# Nanobody design against a FeoA-like domain

The target is a ferrous iron transporter FeoA-like domain-containing protein from Bacteroidota.

Target sequence: MEATADLLLQGEKAKITGLEDGQFSQKLAEMGCVPGTEIIRLYQSSRGSCIAYRIDTYLLGLRKEEARMIKVMPFVPDPLPENTV

Starting nanobody, numbered sequentially along the chain: QVQLVESVGGLVQPGDSLRLSCAASGPTDSIGLVAWFRQVPGKEREFVSHILRDGSTAYADSVEGRFTISRDSAKRTVYLQMNTLAPEDTAAYYCAAWIRLSPGDYWLFKLLSWGQGTLVTVSS

Co-folded model of the target and the binder:
């Protein structure tokens, strides 16, 4: 299920699948926010104005509207195989 | 090159406290943020806490209220006070130092160095 980085929960890891076009996306790409790279949400500041992420060797704080520009596929552990419900 | 040395960890019982230290050497004026991460074997390192040069702190939800990060700038040392320890806190603890790259536009830091890690074991 594809989402945006602002929707990740603390500690949740995801794979970047794309960036919204724009001036800001070029800056994100220079910092390694490119498709295929993993992103991990570290915490959200009080009041939610800044969300902290780790991407490879970078720590990056984004406002919610900036984090929405990062498309992700959340890393969801596979459930144990189950026969029909 | 910034070098980080963690204190010796330990074996403790549930409910105990333990204080870790992370001593920095080399060009430490470049450090804008020191963080603690922890790693359980077979899992990736998870964020625990960090402290910025200005003294502001942040914690993972799982440790907030139990762990306290602090700094003694004269000793170039960051501490992690871990209270009310539980078996779930068993991990290798690593400190890491980060340089601030862009204070004007974004909150952005880049890794300088990791410590070698120290084992904390909380018996079950």
């Amino acid at each position: 299920m594809e989402a945006t980085a602002d929707l990740l929960l603390q500690g949740e890891k995801a794979k970047i699948t794309g960036l919204e076009d724009g001036q800001f996306s070029q800056k994100l790409a220079e910092m390694g926010c490119v498709p295929g790279t993993e992103i991990i949400r570290l915490y959200q500041s009080s009041r939610g104005s800044c969300i902290a992420y780790r991407i490879d060797t970078y720590l990056l704080g984004l406002r919610k509207e900036e984090a929405r520009m990062i498309k992700v596929m959340p890393f969801v552990p596979d459930p144990l195989p189950e026969n029909t419900v | 090159q910034v070098q980080l040395v963690e204190s010796v960890g330990g074996l403790v019982q549930p409910g105990d406290s333990l204080r870790l230290s992370c001593a920095a050497s080399g060009p430490t004026d470049s450090i804008g943020l020191v963080a603690w991460f922890r790693q359980v074997p077979g899992k990736e390192r998870e964020f625990v806490s960090h402290i910025l040069r200005d003294g502001s702190t942040a914690y993972a939800d799982s440790v907030e209220g139990r762990f306290t990060i602090s700094r003694d700038s004269a000793k170039r040392t960051v501490y992690l006070q871990m209270n009310t320890l539980a078996p779930e806190d068993t991990a290798a603890y690593y400190c890491a130092a980060w340089i601030r790259l862009s204070p004007g536009d974004y909150w952005l830091f880049k890794l300088l160095s990791w410590g070698q890690g120290t084992l904390v074991t909380v018996s079950s």

Every structure here is computed, and each verdict on binding comes from scoring a predicted interface rather than from measurement.

## Trial 1: F109L

The binder's Phe109, in CDR3, makes a backbone hydrogen bond with the target's Leu59. What happens if leucine replaces its ring?

The design ranks lower than the starting nanobody, which remains the baseline. Leu109 keeps the bond and packs against Leu59, but packing is lost elsewhere, at the target's Arg54, Lys13 and Thr57. The ring may help hold the binder in a shape that supports those contacts.

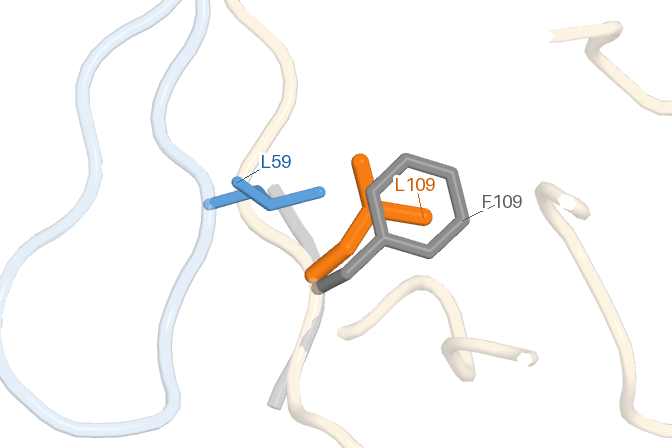
F109L beside the target's Leu59, with the old side chain in gray, the new one in orange and the target in blue. Throughout, dashed lines are the polar contacts of just the one model drawn; the text goes by what most predictions agree on, which may be fewer bonds.

## Trial 2: F109W

Suppose the binder's Phe109, backbone-bonded to the target's Leu59, becomes tryptophan instead. How does a larger ring fare?

Predicted affinity falls sharply, and the swap is dropped. The complex cannot be modelled with confidence, so there are no new contacts to interpret. The fused ring may be too wide for this spot.

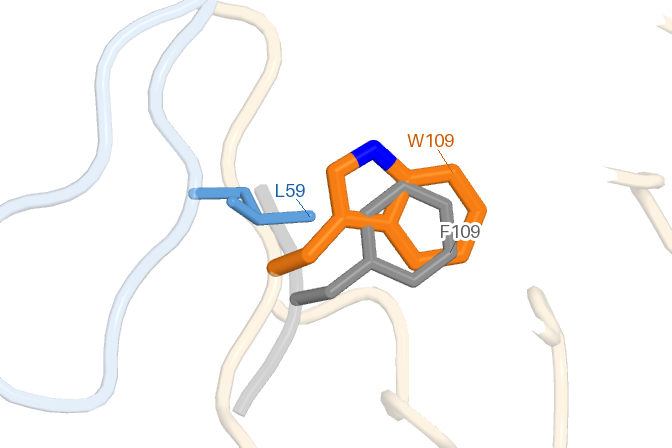
F109W near the target's Leu59.

## Trial 3: L108K

Next door, the binder's Leu108 rests against the target's Met31, Tyr58 and Leu60. Can lysine take its place?

This swap is predicted to impair binding severely, so Leu108 stays. No reliable binding arrangement emerges. The target patch is largely hydrophobic, and burying a charged amine there would probably be costly.

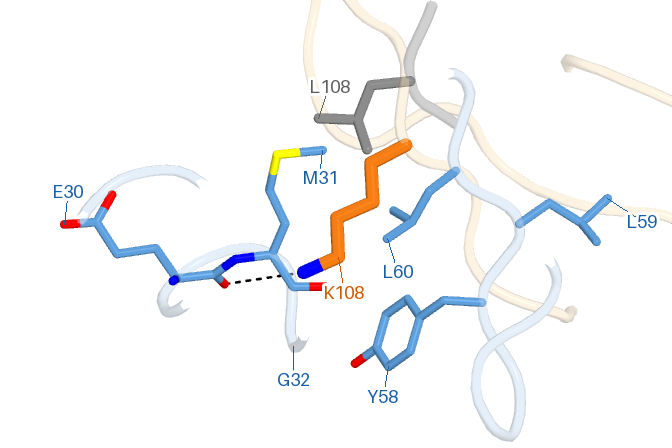
L108K with the target's Met31, Tyr58 and Leu60.

## Trial 4: D105W and F109V

The binder's Asp105, in CDR3, has no consistent contact with the target, while Phe109 has its backbone bond to the target's Leu59. What do tryptophan at 105 and valine at 109 do together?

The pair ranks below the baseline and is discarded. Trp105 reaches the target's Glu66, and Val109 keeps the bond while packing on Leu59. However, the binder shifts, gaining contact with the target's Ser45 but losing packing at Lys13 and Arg54, and between its own Leu33 and the target's Leu59. The losses resemble those of F109L, though neither swap can be blamed alone.

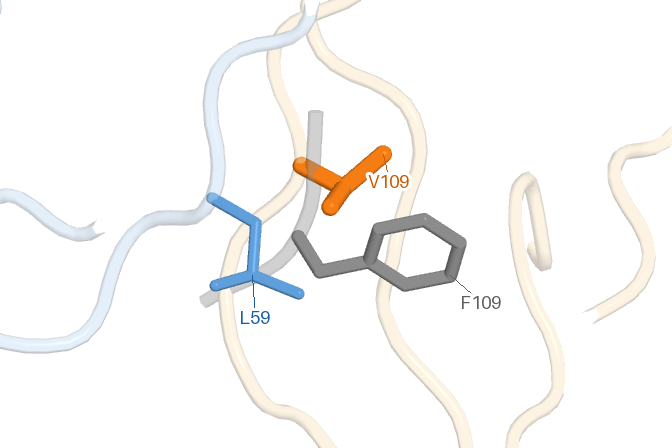
F109V beside the target's Leu59.

## Trial 5: H50V

In CDR2, the binder's His50 both hydrogen-bonds to the target's Tyr43 and packs against it. What follows if valine, whose side chain cannot hydrogen-bond, sits there?

Predicted affinity rises, and H50V enters the baseline. Val50 still packs on Tyr43, while the bond disappears, as does packing at the target's Arg54 and Lys13. The contacts alone do not explain the gain. Perhaps a small nonpolar group is easier to bury against Tyr43 than a polar histidine.

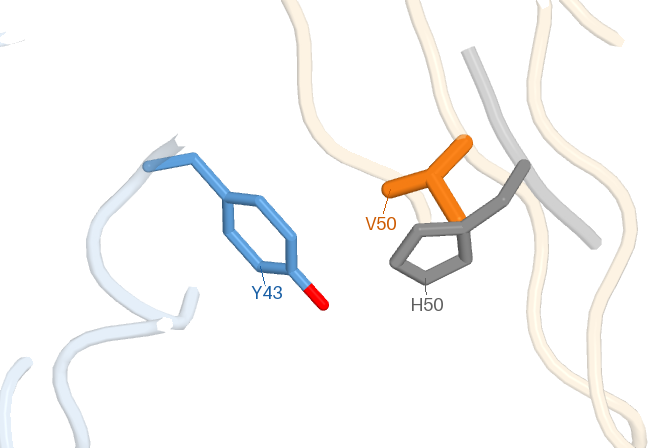
H50V beside the target's Tyr43.

## Trial 6: F109Y

In the new baseline, the binder's Phe109 packs on the target's Leu59 as well as bonding to its backbone. Does adding a hydroxyl to the ring matter?

The ranking is about the same, so phenylalanine stays. Tyr109 retains the backbone bond without the packing. Set beside leucine and tryptophan, this suggests that the position prefers a six-membered aromatic ring, whether or not it packs on Leu59.

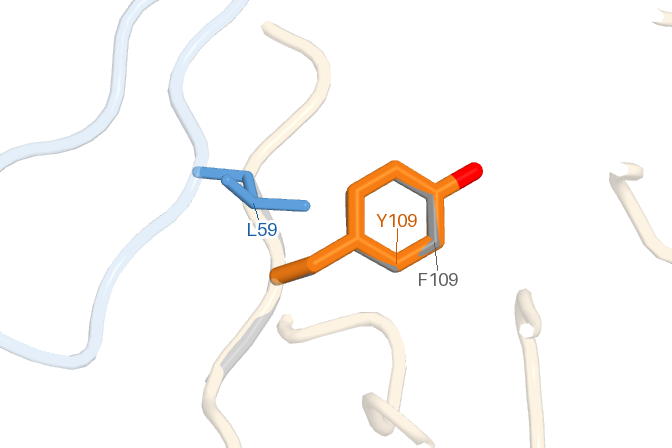
F109Y beside the target's Leu59.

## Trial 7: D105E and L111Y

The binder's Asp105 only grazes the target's Lys27. Its Leu111, also in CDR3, packs on the target's Thr57 and shares a backbone hydrogen bond with it. What if they become glutamate and tyrosine?

Predicted affinity drops steeply, and neither swap is kept. The model finds no convincing placement for the binder. Tyrosine might disturb the backbone pairing at Thr57, but its effect cannot be separated from that of Glu105.

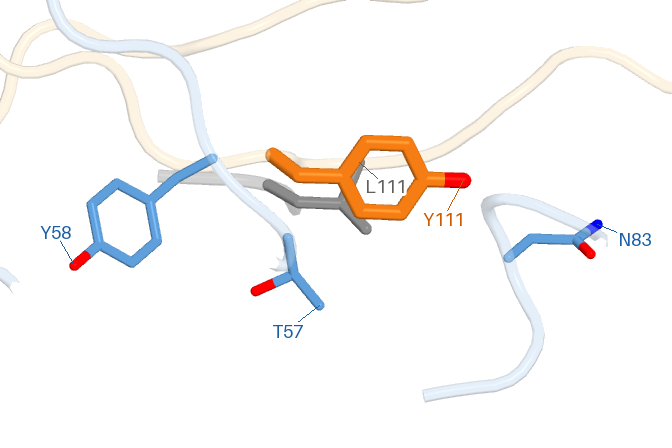
L111Y with the target's Thr57, Tyr58 and Asn83.

## Trial 8: A58E and W98Y

The binder's Ala58, in CDR2, touches the target's Tyr43, and its Trp98, in CDR3, lies across the target's Thr57, Tyr58 and Leu59. How does the design respond to glutamate at 58 and tyrosine at 98?

Together they are predicted to strengthen binding, and both join the baseline. Glu58 packs on the target's Tyr43 and Ser45 and hydrogen-bonds to Ser46, including its backbone. Tyr98 packs only on Leu59, and the binder's Phe37 regains the target's Arg54. A carboxylate suits the hydrogen-bond donors of a serine loop, which could explain the gain, although the smaller ring at 98 may also contribute.

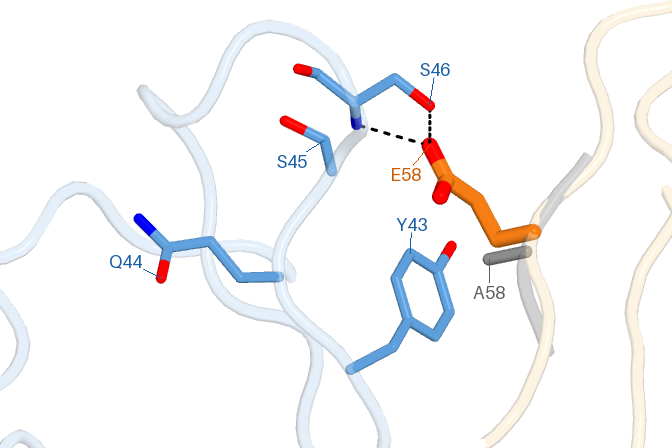
A58E with the target's Tyr43, Ser45 and Ser46.

## Trial 9: L101A

The binder's Leu101, in CDR3, leans on the target's Tyr58. What does trimming it to alanine do?

Predicted affinity hardly moves, and the baseline keeps leucine. Ala101 still reaches Tyr58, so the longer side chain seems dispensable. The binder's Trp107 loses contact with the target's Tyr43, and its Lys110 loses a hydrogen bond to the target's Thr57, at no evident cost.

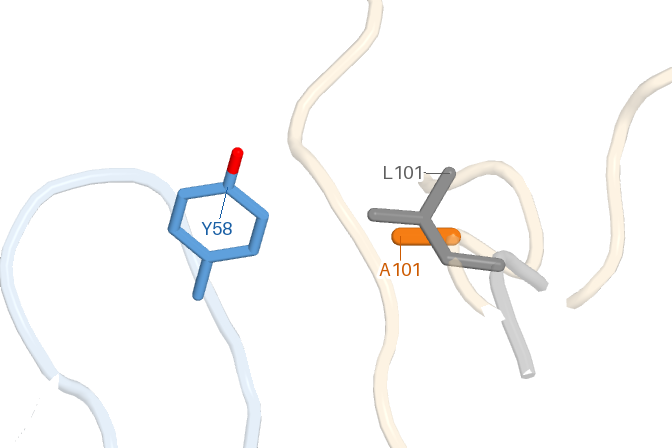
L101A beside the target's Tyr58.

## Trial 10: L108Y

The binder's Leu108 now packs against the target's Tyr58 and Leu60. How does tyrosine do in this position?

The design ranks higher and becomes the baseline. Tyr108 packs on the target's Met31, Tyr58 and Leu60 and hydrogen-bonds to the backbone of Met31, while the binder's Tyr106 loses contact with the target's Phe24. The ring probably covers the hydrophobic patch more fully while placing its hydroxyl next to a polar partner.

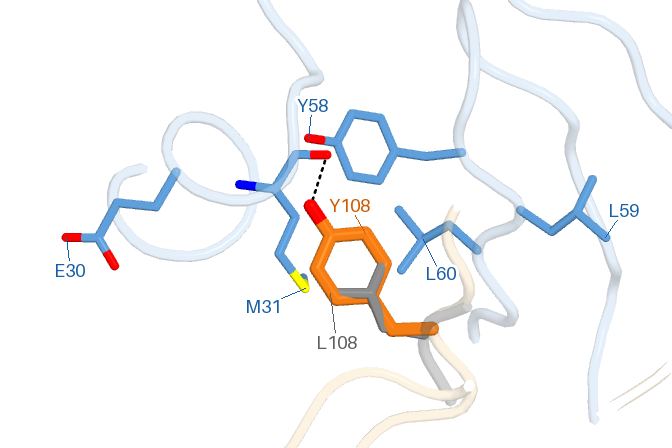
L108Y with the target's Met31, Tyr58 and Leu60.

## Trial 11: S102G and Y106L

Within the binder's CDR3, Ser102 has no lasting target contact, while Tyr106 lies against the target's helical residues Lys27 and Met31. What comes of glycine at 102 and leucine at 106?

The pair ranks roughly level with the baseline and is not adopted. Gly102 has no lasting contact either, and Leu106 touches only Met31. Unless the swaps offset each other, neither the aromatic ring nor its packing on Lys27 seems essential.

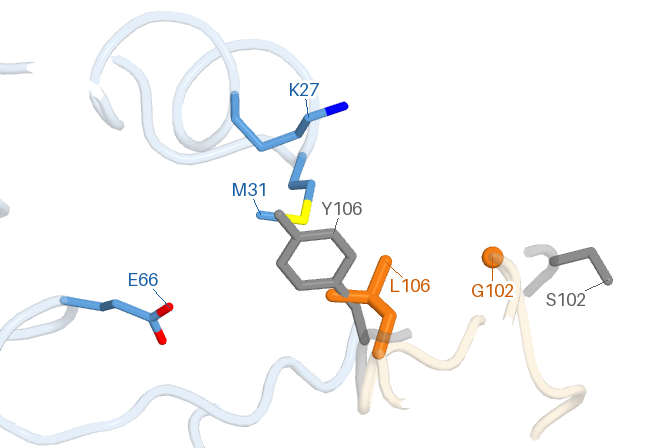
Y106L and S102G, with the target's Lys27, Met31 and Glu66.

## Trial 12: Y106P

Now the binder's Tyr106, resting on the target's Lys27 and Met31, becomes proline. What should we expect?

The swap is predicted to weaken binding, so tyrosine remains. Pro106 packs on the target's Phe24, Met31 and Leu62, but the binder's Tyr108 loses its hydrogen bond to Met31. Proline restricts the backbone and may pull this neighbour out of position.

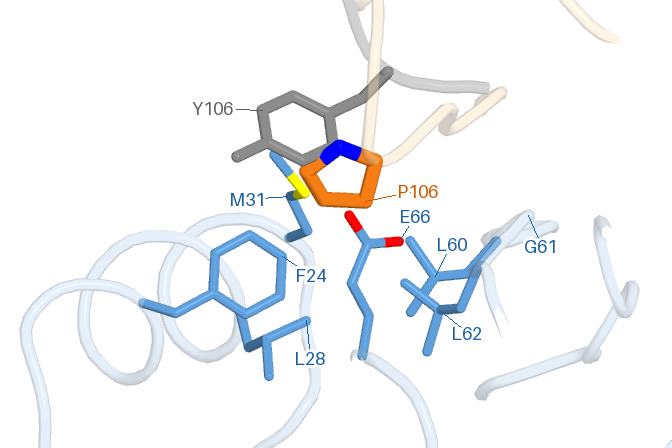
Y106P, with the old binder laid onto the new pose, near the target's Phe24, Met31 and Leu62.

## Trial 13: L111T

The binder's Leu111 meets the target's Thr57 through packing and a backbone hydrogen bond. What does a small, polar threonine make of this site?

Predicted affinity decreases, and Leu111 is retained. Thr111 preserves those interactions and adds a hydrogen bond to the Thr57 backbone, so the contacts do not account for the decline. Leucine's shape and nonpolar surface may be worth more than the added bond.

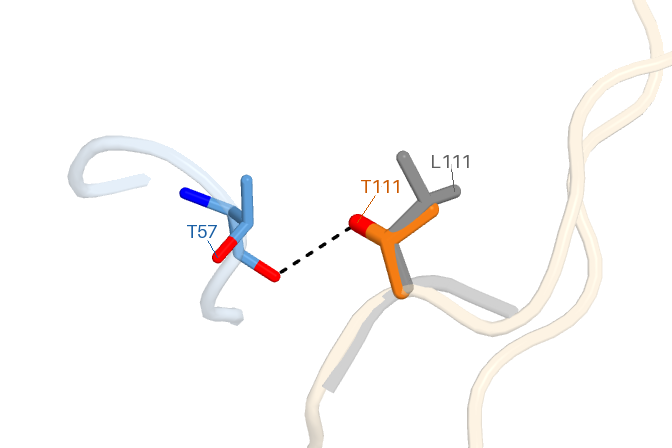
L111T beside the target's Thr57.

## Trial 14: Y108R

The binder's Tyr108 covers the target's Met31, Tyr58 and Leu60 and bonds to the Met31 backbone. Can arginine, long and able to donate hydrogen bonds, do that job?

It ranks lower, leaving the baseline as it is. Arg108 packs on Met31 and Leu60 but loses Tyr58 and the bond, while the binder's Phe37 picks up the target's Leu42. As with lysine, a positive charge seems poorly suited to this patch.

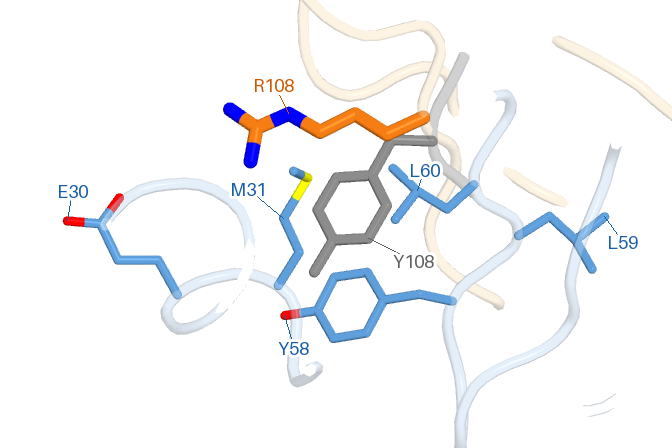
Y108R with the target's Met31, Tyr58 and Leu60.

## Trial 15: Y108N

Asparagine can hydrogen-bond without carrying a charge. What happens when it replaces the binder's Tyr108 against the target's Met31, Tyr58 and Leu60?

Predicted affinity falls a long way, and tyrosine stays. Asn108 touches only Met31 and makes no hydrogen bond to it. Avoiding charge is apparently not enough: the site also seems to need nonpolar bulk.

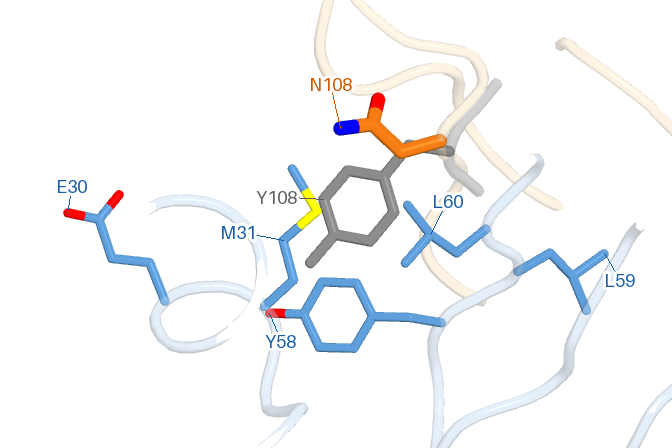
Y108N with the target's Met31, Tyr58 and Leu60.

## Trial 16: Y98F

The binder's Tyr98 packs on the target's Leu59. Does removing its hydroxyl make a difference?

Predicted binding is essentially unchanged, and Tyr98 carries on. Phe98 makes the same contact with Leu59, suggesting that the ring does the work here.

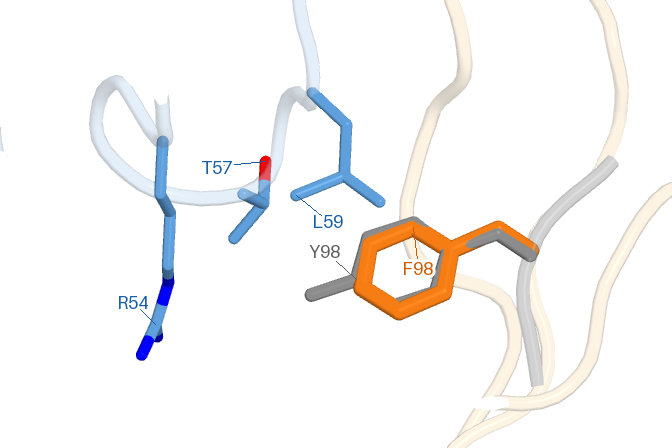
Y98F with the target's Arg54, Thr57 and Leu59.

## Trial 17: L52E and Y106R

The binder's Leu52, in CDR2, makes no stable contact, and its Tyr106 sits on the target's Lys27 and Met31. How do glutamate at 52 and arginine at 106 fare?

The design ranks about even with the baseline, which stands. Glu52 finds no stable partner. Arg106 packs on the target's Met31 and Leu60, hydrogen-bonds to the Gly61 backbone and forms a salt bridge with Glu66. Elsewhere, the binder's Phe109 gains packing on the target's Leu59, and its Glu58 loses packing on the target's Ser45. The new polar bonds may only repay the cost of leaving water, or Glu52 may mask a benefit.

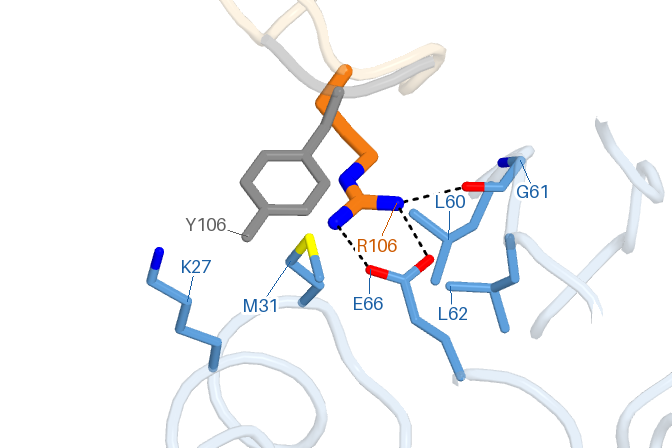
Y106R with the target's Met31, Leu60, Gly61 and Glu66.

## What this target wants

The best design comes from trial 10 and carries H50V, A58E, W98Y and L108Y. It ranks far higher than the starting nanobody, and its interface is predicted with confidence.

Final sequence: QVQLVESVGGLVQPGDSLRLSCAASGPTDSIGLVAWFRQVPGKEREFVSVILRDGSTEYADSVEGRFTISRDSAKRTVYLQMNTLAPEDTAAYYCAAYIRLSPGDYWYFKLLSWGQGTLVTVSS

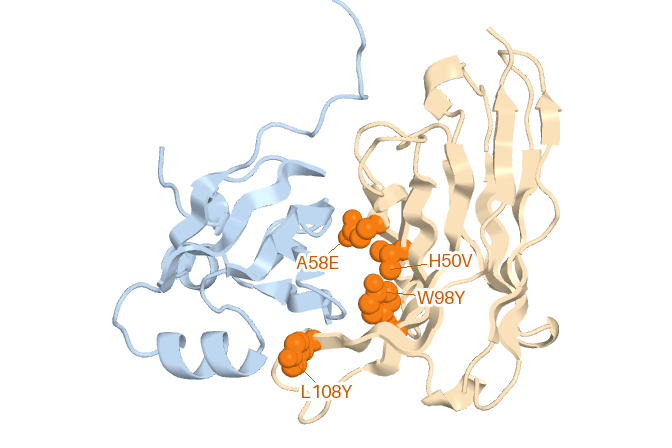
The whole final complex, with the target in pale blue, the binder in pale orange and the changed side chains as orange spheres.

The predictions favor a CDR3 that runs along the target's strand from Thr57 to Gly61. The binder's Trp107, Phe109 and Leu111 pair their backbones with the target's Gly61, Leu59 and Thr57, respectively. Side chains matter here too: phenylalanine or tyrosine suits 109, and leucine is the best residue tried at 111. At 108, tyrosine is favored, packing on the target's Met31, Tyr58 and Leu60 and bonding to the Met31 backbone. At 98, either tyrosine or phenylalanine serves against Leu59.

Around the target's Tyr43, the predictions favor a small nonpolar valine at binder position 50. They also support a glutamate at 58 reaching the target's Ser46, though it is tested only alongside W98Y. The binder's framework residues Phe37, Glu44, Phe47 and Asp61 meet the target's Arg54, Lys13, Leu42 with Tyr43, and Gln10, respectively, but are never varied.

Binder positions 101 and 106 appear more forgiving. The predictions argue against proline at 106, a positive or small polar residue at 108, leucine or tryptophan at 109, and threonine at 111. An extra hydrogen bond or salt bridge does not by itself guarantee higher predicted affinity.